The most distinctive feature of this site was an arginine in a target loop, a positive charge beside an otherwise largely greasy patch of strands. The target was a phenylacetic acid degradation protein from Actinomycetes, and the binder was a 65-residue minibinder, altered step by step. Every structure and every binding effect described here was computed; none was measured at the bench.

Target sequence: MAISDASGSDAARERTYRWQDPATTAAAVPGRSGREFLEAIGDGTLPRPPILDTLGIDVVEVGDGRVVFALTPAEWHYNPIGSVHGGVMATLADTALGCAVHSRLPAGTGYTSLEVKINFTRAVTLASGRLVCEGKVLTLGRRTATSEARILDQQDRLVAHASTTCLVFPV

Starting binder sequence: MYGLNKEQAERVVKYAAEFAIELYKEGDRDLATMVINFAESLMDEFGISKSILSDEMLDLIEELR

Predicted structure:
Amino acid sequence: MAISDASGSDAARERTYRWQDPATTAAAVPGRSGREFLEAIGDGTLPRPPILDTLGIDVVEVGDGRVVFALTPAEWHYNPIGSVHGGVMATLADTALGCAVHSRLPAGTGYTSLEVKINFTRAVTLASGRLVCEGKVLTLGRRTATSEARILDQQDRLVAHASTTCLVFPV
Amino acid sequence: MYGLNKEQAERVVKYAAEFAIELYKEGDRDLATMVINFAESLMDEFGISKSILSDEMLDLIEELR
Repeated sequence: MAISDASGSDAARERTYRWQDPATTAAAVPGRSGREFLEAIGDGTLPRPPILDTLGIDVVEVGDGRVVFALTPAEWHYNPIGSVHGGVMATLADTALGCAVHSRLPAGTGYTSLEVKINFTRAVTLASGRLVCEGKVLTLGRRTATSEARILDQQDRLVAHASTTCLVFPV
Repeated sequence: MYGLNKEQAERVVKYAAEFAIELYKEGDRDLATMVINFAESLMDEFGISKSILSDEMLDLIEELR
């Protein structure tokens, strides 16, 4: 948070954030179930994947086939036409979609998103307040999984929903 | 990618290519293409030779291009 902005609306904005080496957290995947892995990120036992710090995504809840993330819109999320960039929304949704699947996988099983579809149902601005994104597994088979995610603003209005098909594979 | 080493990545590539063949034979060309794209991305990332793939797998990759 800036202490002061004596230049008013013409002043450049500034944001500083930190991240840890992503290899540390990636190396911890093989030894854990997906739920254990995600819980360790959420409680701080493992470093956060850097994308969470890049965009300001918070881990709210990790369950069994269900996860919740949050993001508070900020100016540095904005597209050139005055709202949160769709790519930011898509990243929030993709995080929830993939992690919901991952939370159901045992140690030694990997996944990757093959496709993500997102529909934007309401523009997101600073006024939207804190966004909450819930990801839920829809199907989990031997080789594929599907999940869905919904993003609600602070007034509980749906601002986006998404789905994914993931490949599931032994490692 | 999940902290994979090259040997693990090779196994995943073969697994994915085999599944893509099954998907293609079942008529799911779109999903087969996505699975093959993933397999090829692993091959590029880890420097994996096409020599680990069967002729059927190589033929499918060419067909789906």

The arginine was Arg143 of the target. In the starting model, three residues of the binder's first helix met it: Glu22 through a salt bridge, and Tyr15 and Phe19 through side-chain packing. Phe19 also reached target Thr144 and Leu167. Target Phe169, on a strand, formed a second focus, touched by binder Met1, Tyr2, Val12, Tyr15 and Phe38. Tyr2, in the binder's N-terminal loop, also lay against target Val29, Gly110 and Tyr111 and hydrogen-bonded to the backbone of Tyr111. Nearby, Leu4 covered target Val171. From the second helix, Phe38 covered Thr112, Leu167 and Phe169, Val35 met Leu167, and Met34 met Leu114 and Glu115.

Each variant below is compared with the parent, meaning the best design up to that point.

### p.Glu22Asn

Engagement of the target by the p.Glu22Asn variant was predicted to wane. Glu22, on the first helix, had formed a salt bridge with target Arg143; Asn22 made no lasting contact. Met1 also lost its place against target Phe169. Asparagine is polar but uncharged, so the likeliest reason was the loss of charge pairing with the arginine. The starting design remained the parent.

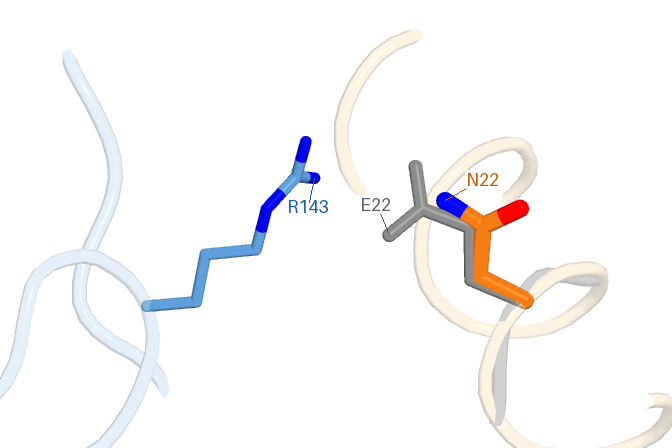
Close-up of p.Glu22Asn, with the old side chain in gray, the new one in orange and target Arg143 in blue. Here and below, any dashes link polar atoms that lie close in one sampled model; only those that persist from model to model count as bonds in the text.

### p.Tyr2Trp

The p.Tyr2Trp variant was predicted to show stronger binding than the parent. In the N-terminal loop, Trp2 kept all of Tyr2's contacts, including the hydrogen bond to the backbone of target Tyr111, and added target His102. Elsewhere, Tyr15 gained a hydrogen bond to the backbone of target Val168, while Met1 left Phe169. The larger aromatic surface of tryptophan probably suited this mostly nonpolar area. This variant became the parent.

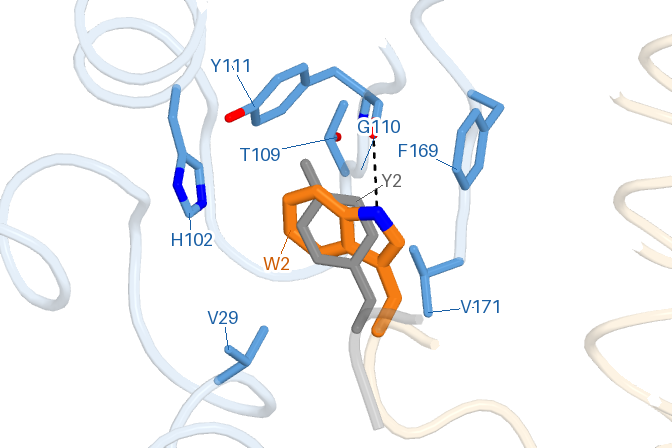
Close-up of p.Tyr2Trp, with target residues including Val29, His102, Gly110, Tyr111 and Phe169.

### p.Leu23Phe

Introduce p.Leu23Phe and what you got, by prediction, was a decline in binding. Leu23, on the first helix, had made no steady contact with the target, whereas Phe23 reached Arg143 and Thr144. Binder Glu26 also gained a salt bridge with Arg143. In exchange, Tyr15 lost both Arg143 and its hydrogen bond to the Val168 backbone, and Phe19 lost Thr144. Two bulky phenylalanines, at 19 and 23, may have competed for the same small area. The Trp2 design stayed the parent.

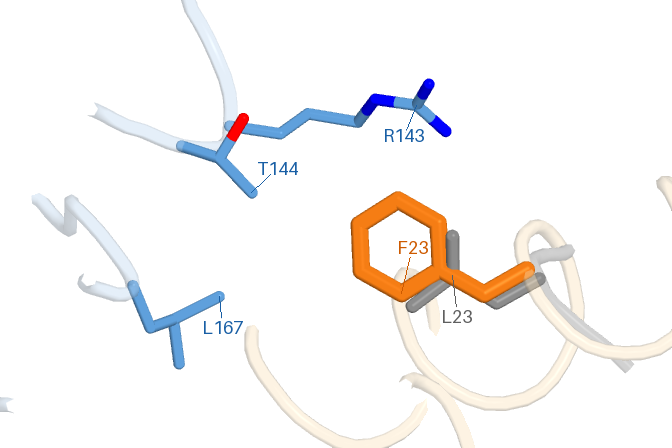
Close-up of p.Leu23Phe, with target Arg143, Thr144 and Leu167.

### p.Phe19Asn

With the parent as the baseline, p.Phe19Asn lowered the predicted affinity for the target by a wide margin. Phe19, on the first helix, had lain against target Arg143, Thr144 and Leu167; Asn19 kept the first and last of these. The second helix even gained contacts, Leu31 with Glu115 and Thr165, and Val35 with Leu114. The contacts alone did not account for so large a drop, though a small polar side chain offers less nonpolar surface than a phenylalanine. The parent was unchanged.

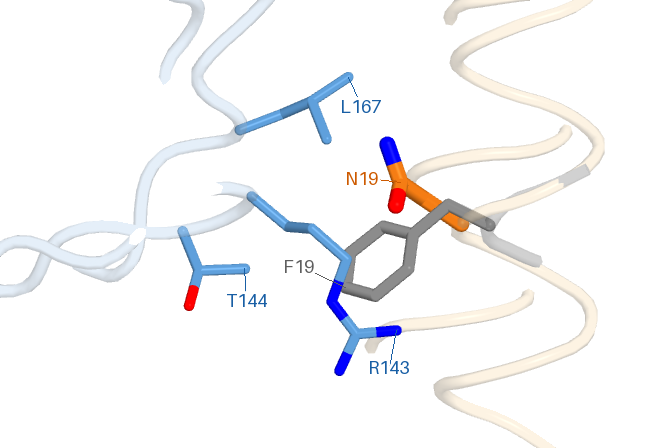
Close-up of p.Phe19Asn, with target Arg143, Thr144 and Leu167.

### p.Asn5Ser/p.Leu23Phe

Engagement of the target by the p.Asn5Ser/p.Leu23Phe variant was predicted to weaken. Position 5, in the N-terminal loop, had no steady target contact with either residue. Phe23 again met target Arg143 and Thr144, and Glu22 added a salt bridge with Arg142. Met1 returned to Phe169, but Trp2 gave up Val29, His102 and Gly110 for Ala26. The disturbed Trp2 contacts may have contributed, though the pair could not be separated within this variant. The parent was retained.

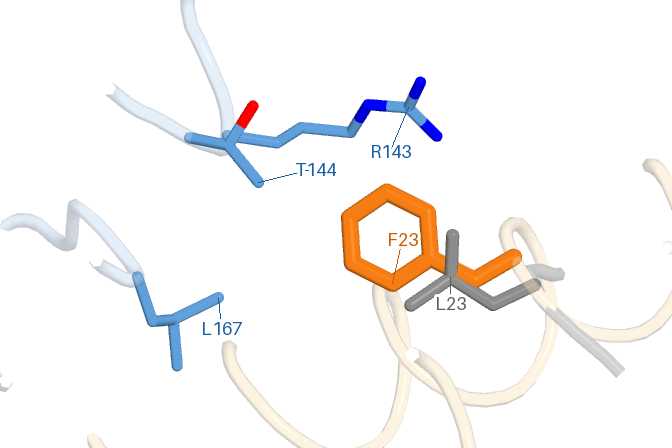
Close-up of p.Leu23Phe from the double variant, with target Arg143, Thr144 and Leu167.

### p.Trp2Arg/p.Phe46Tyr

The p.Trp2Arg/p.Phe46Tyr variant was predicted to show weaker binding than the parent. Trp2 had covered target Val29, His102, Gly110, Tyr111 and Phe169 and hydrogen-bonded to the Tyr111 backbone; Arg2 held none of this. Position 46, on the second helix, lacked steady target contact before and after. Tyr15 also lost its hydrogen bond to the Val168 backbone. A charged side chain was probably a poor replacement for an aromatic one here, although the two substitutions were not tested apart. The parent carried on.

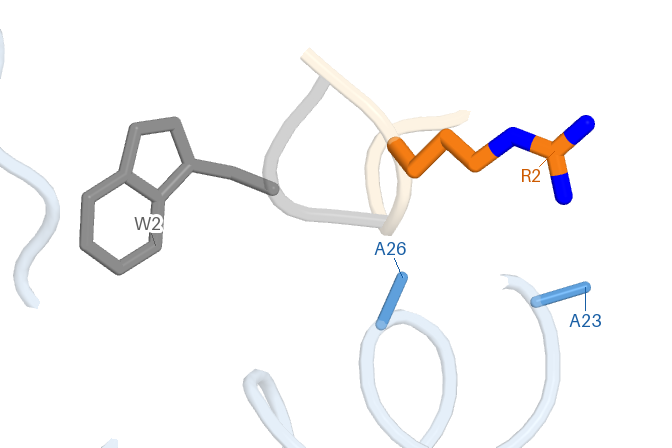
Close-up of p.Trp2Arg, with the old binder laid onto the new pose and target Ala23 and Ala26 shown.

### p.Leu4Lys

Introduce p.Leu4Lys and what you got, by prediction, was a steep decline in binding. Leu4, in the N-terminal loop, had rested on target Val171, a contact that Lys4 did not keep. Neighboring Trp2 also lost Val29, His102 and Gly110. Lysine's charge was presumably ill-suited to a spot where leucine had met a nonpolar valine. The parent stayed in place.

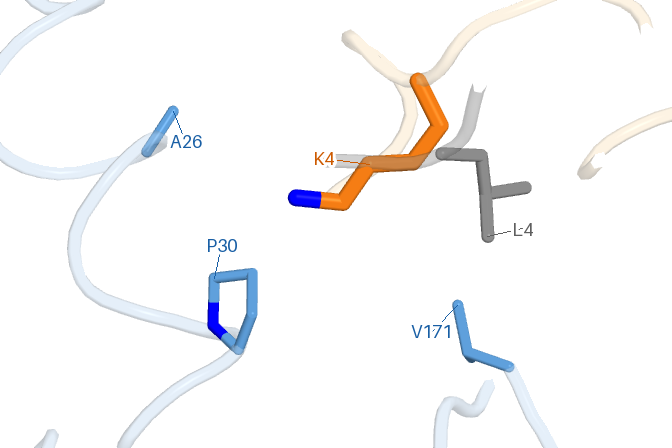
Close-up of p.Leu4Lys, with target Ala26, Pro30 and Val171.

### p.Val35Ile

With the parent as the baseline, p.Val35Ile kept the predicted affinity for the target about where it was. Val35, on the second helix, had touched target Leu167; Ile35 kept that contact and added Leu114. Both side chains are nonpolar and similar in size, which fits the small effect, and the extra contact brought no predicted gain. The parent was not replaced.

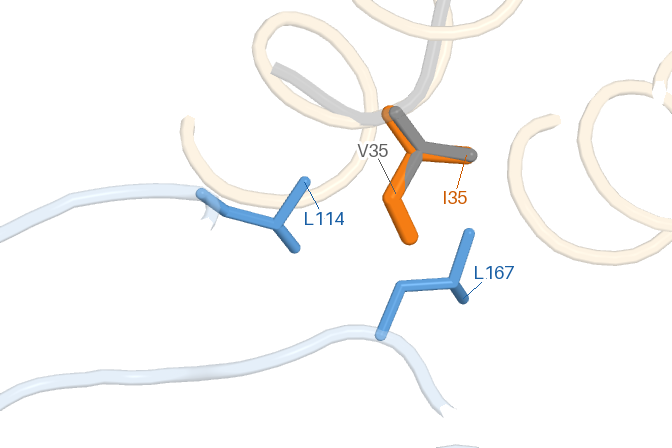
Close-up of p.Val35Ile, with target Leu114 and Leu167.

### p.Leu4Ile/p.Gln8Glu

Engagement of the target by the p.Leu4Ile/p.Gln8Glu variant was predicted to diminish. Ile4, in the N-terminal loop, still met target Val171, as Leu4 had. Gln8, at the start of the first helix, had only grazed Val171, and Glu8 made no steady contact. Tyr15 lost its hydrogen bond to the Val168 backbone. A negative charge near a nonpolar valine may have been unhelpful, but the contacts did not settle which substitution mattered. The parent remained.

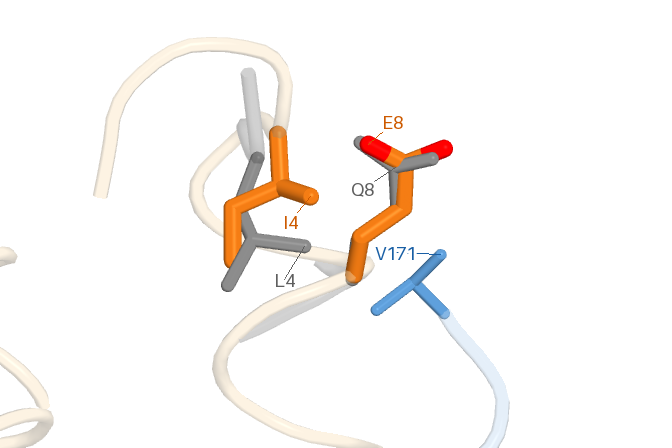
Close-up of p.Leu4Ile/p.Gln8Glu, with target Val171.

### p.Phe38Ala

The p.Phe38Ala variant was predicted to show weaker binding than the parent. Phe38, on the second helix, had covered target Thr112, Leu167 and Phe169, while Ala38 merely grazed Leu114. Met1 took up contacts with Thr112 and Phe169, and Tyr15 lost its hydrogen bond to the Val168 backbone. The likely cost was the large nonpolar surface that alanine could not supply. The parent held.

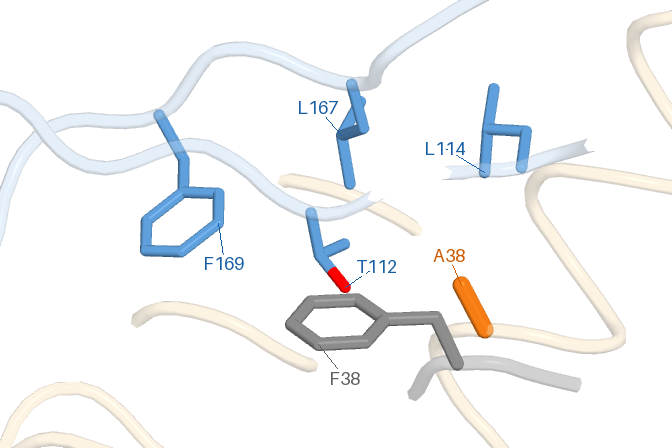
Close-up of p.Phe38Ala, with target Thr112, Leu114, Leu167 and Phe169.

### p.Met1Ile/p.Leu31His

Introduce p.Met1Ile/p.Leu31His and what you got, by prediction, was no real shift in binding. Met1, at the start of the loop, had only grazed target Phe169, and Ile1 had no steady contact. Leu31, on the second helix, had lightly touched Leu114, Thr144 and Thr165; His31 met Thr165 and hydrogen-bonded to Glu115. Val35 also gained Leu114. Histidine's polarity suited the glutamate, yet no net benefit was predicted for the pair. The parent was kept.

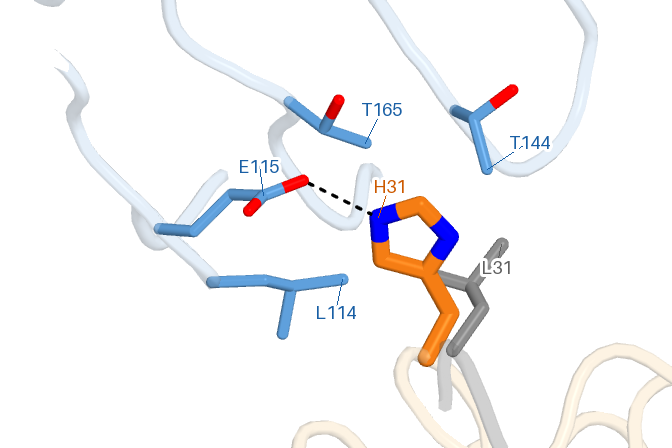
Close-up of p.Leu31His, with target Leu114, Glu115, Thr144 and Thr165.

### p.Tyr15Phe

With the parent as the baseline, p.Tyr15Phe held the predicted affinity for the target roughly level. Tyr15, on the first helix, had lain against target Arg143, Phe169 and Pro170 and hydrogen-bonded to the Val168 backbone. Phe15 kept all three packing contacts but lacked the hydroxyl, so the hydrogen bond was gone. The aromatic ring therefore appeared to matter more than that bond. The parent did not change.

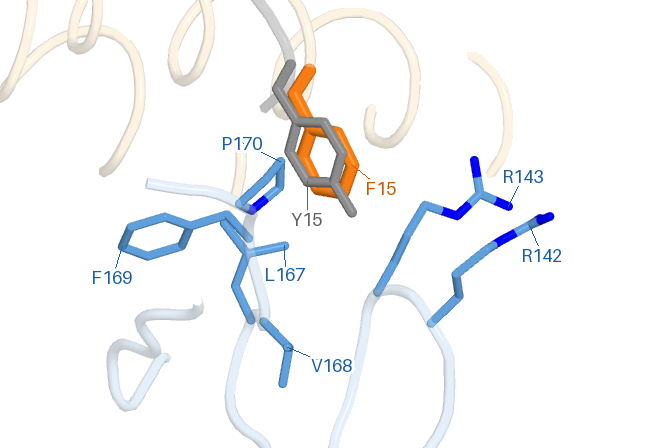
Close-up of p.Tyr15Phe, with target Arg142, Arg143, Leu167, Val168, Phe169 and Pro170.

### p.Tyr15Trp

Engagement of the target by the p.Tyr15Trp variant was predicted to fall off. Trp15 kept Tyr15's contacts with target Arg143, Phe169 and Pro170 and added Leu167, but lost the hydrogen bond to the Val168 backbone. Since phenylalanine had lost the same bond without a predicted penalty, that loss alone was a poor explanation. Tryptophan's greater bulk may have been harder to accommodate. The parent stood.

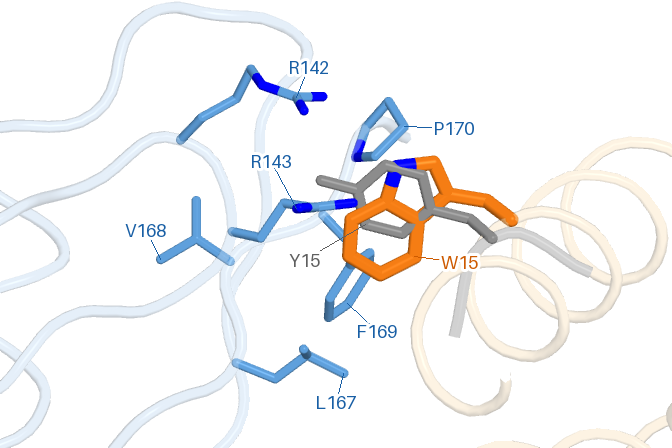
Close-up of p.Tyr15Trp, with target Arg142, Arg143, Leu167, Val168, Phe169 and Pro170.

### p.Val35Ile/p.Phe38Ile

The p.Val35Ile/p.Phe38Ile variant was predicted to show far weaker binding than the parent. Both positions lie on the second helix. Ile35 touched target Leu114 and Leu167, just as it had alone. Ile38 kept Thr112 and gained Leu114, but lost Leu167 and Phe169. Met1 gained Thr112, and Tyr15 lost its hydrogen bond to the Val168 backbone. Because p.Val35Ile alone had been neutral, suspicion fell on the lost aromatic ring at position 38, though a combined effect remained possible. The parent was maintained.

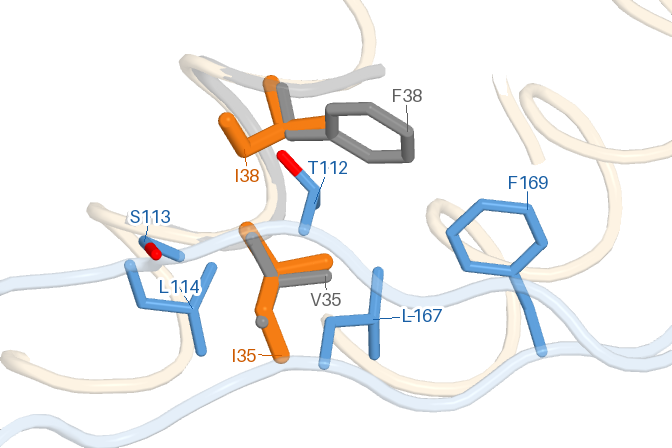
Close-up of p.Val35Ile/p.Phe38Ile, with target Thr112, Ser113, Leu114, Leu167 and Phe169.

### p.Trp2Tyr/p.Ala39Met

Introduce p.Trp2Tyr/p.Ala39Met and what you got, by prediction, was a decline in binding. Tyr2 touched only target Ala26, losing the broad contact surface and the Tyr111 backbone hydrogen bond that Trp2 had provided. Position 39, on the second helix, made no steady target contact with either residue. Met1 regained Phe169. Tyrosine's smaller aromatic surface was a plausible cause, with p.Ala39Met's share unresolved. The parent was still the Trp2 design.

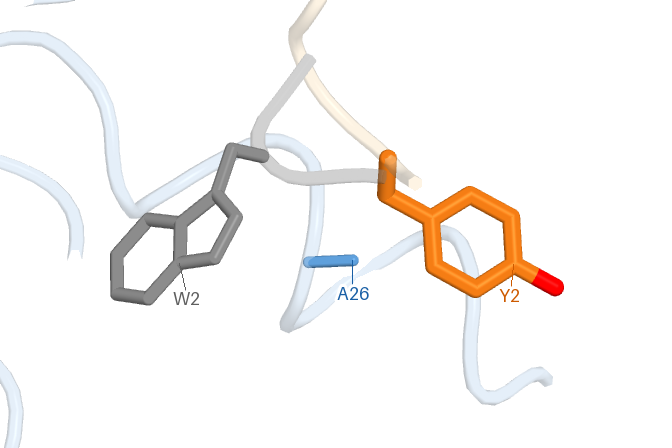
Close-up of p.Trp2Tyr, with the old binder laid onto the new pose and target Ala26 shown.

### p.Phe19Val/p.Leu23Phe

With the parent as the baseline, p.Phe19Val/p.Leu23Phe raised the predicted affinity for the target. Both positions face the Arg143 region from the first helix. Val19 kept Arg143 but dropped Thr144 and Leu167, while Phe23 took up Arg143 and Thr144. Glu26 gained a salt bridge with Arg143, Val35 gained Leu114, and Tyr15 lost its packing on Arg143. The smaller valine may have made room for Phe23, which had been unfavorable beside Phe19. This double variant became the parent.

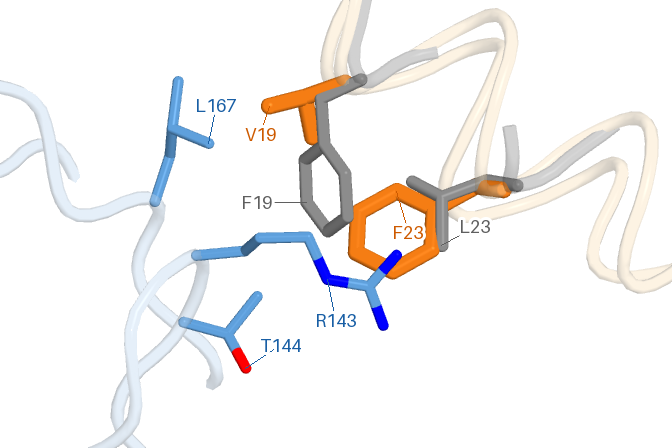
Close-up of p.Phe19Val/p.Leu23Phe, with target Arg143, Thr144 and Leu167.

### p.Glu22Asp/p.Phe38His

Engagement of the target by the p.Glu22Asp/p.Phe38His variant was predicted to wane severely. On the first helix, Glu22 had formed salt bridges with target Arg142 and Arg143; the shorter Asp22 kept only the one with Arg143. On the second helix, His38 met Thr112 and Leu114 but lost Phe38's contacts with Leu167 and Phe169, and Val35 also left Leu167. Histidine's greater polarity probably fitted this nonpolar area poorly, but the two substitutions could not be disentangled. The parent persisted.

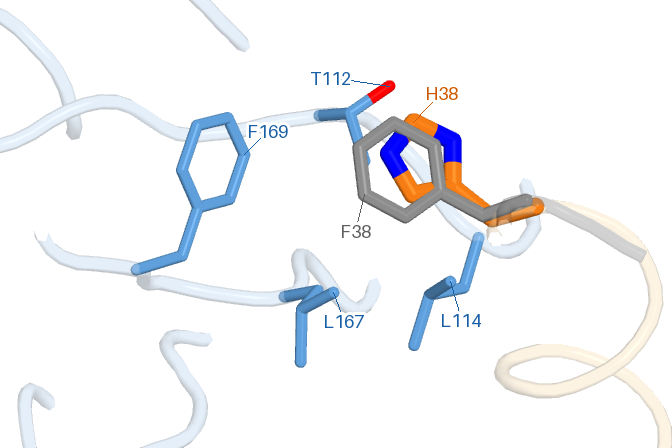
Close-up of p.Phe38His, with target Thr112, Leu114, Leu167 and Phe169.

### p.Gly3Tyr

The p.Gly3Tyr variant was predicted to show stronger binding than the parent. Gly3, in the N-terminal loop, had made no steady target contact, whereas Tyr3 covered target Val29 and Pro30. Trp2 shifted from Val29, His102 and Gly110 to Pro22, Ala23 and Ala26. With a side chain in place of glycine's hydrogen, the loop probably gained useful aromatic surface against nonpolar residues. This variant became the parent.

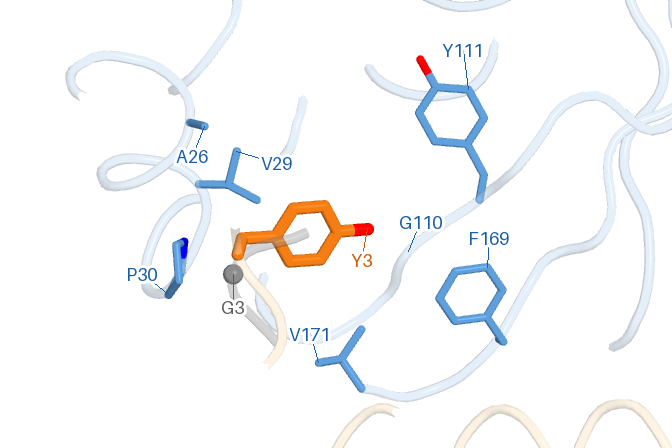
Close-up of p.Gly3Tyr, with target residues including Ala26, Val29, Pro30, Tyr111 and Val171.

### p.Val19Phe/p.Phe23Ala

Introduce p.Val19Phe/p.Phe23Ala and what you got, by prediction, was a decline in binding. On the first helix, Phe19 recovered target Arg143, Thr144 and Leu167, but Ala23 held no steady contact in place of Phe23's hold on Arg143 and Thr144. Tyr15 regained Arg143 yet lost its hydrogen bond to the Val168 backbone, and Glu26 lost its salt bridge with Arg143. Alanine's small side chain probably left too little surface at position 23. The Tyr3 design remained the parent.

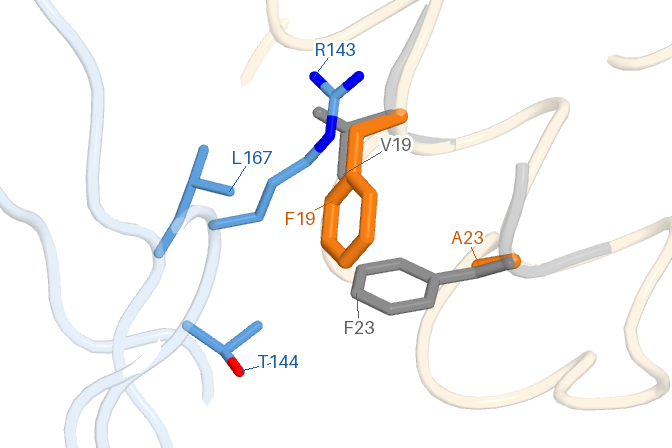
Close-up of p.Val19Phe/p.Phe23Ala, with target Arg143, Thr144 and Leu167.

### What this target wanted from a binder

The best design overall was the p.Gly3Tyr variant, which also carried p.Tyr2Trp and p.Phe19Val/p.Leu23Phe. Its binding was predicted to be far stronger than that of the starting design.

Final binder sequence: MWYLNKEQAERVVKYAAEVAIEFYKEGDRDLATMVINFAESLMDEFGISKSILSDEMLDLIEELR

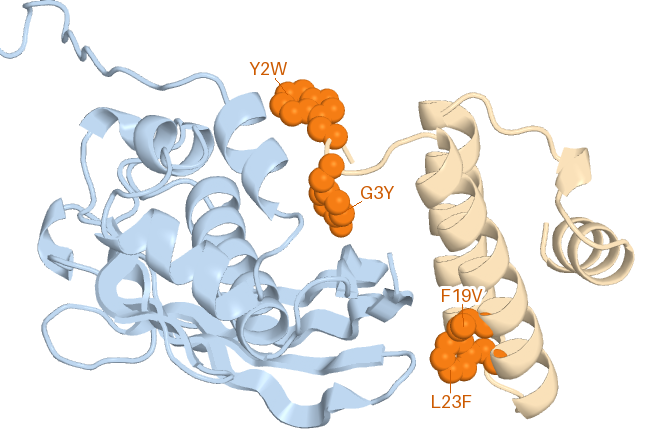
The whole final complex, with the target in pale blue, the binder in pale orange and the side chains that differ from the start as orange spheres.

The predictions favored an aromatic, nonpolar N-terminal loop. Tryptophan was preferred at position 2, where tyrosine was the weaker choice, and arginine fared worse in a paired variant. Tyrosine at position 3 covered target Val29 and Pro30. Leucine suited position 4, against Val171, and lysine there was strongly disfavored; isoleucine remained uncertain because it was tested only with p.Gln8Glu.

Around target Arg143, the first helix was favored with glutamate at 22, since uncharged asparagine was worse. Aspartate was tested only beside p.Phe38His, so its own effect stayed unknown. Glu26 made a further salt bridge in the final model but was never varied. Positions 19 and 23 were best treated as a pair: valine with phenylalanine outperformed phenylalanine with leucine, phenylalanine or alanine. Asparagine at 19 was strongly disfavored beside Leu23. Position 15 accepted tyrosine or phenylalanine, but not the bulkier tryptophan.

On the second helix, phenylalanine at 38 was the choice to keep against Thr112, Leu167 and Phe169. Alanine was worse, and isoleucine and histidine each appeared in much weaker double variants. Position 35 took valine or isoleucine equally well. What the predictions warned against, then, was charge in the greasy N-terminal loop, loss of the negative charge facing Arg143, and loss of the aromatic ring at position 38.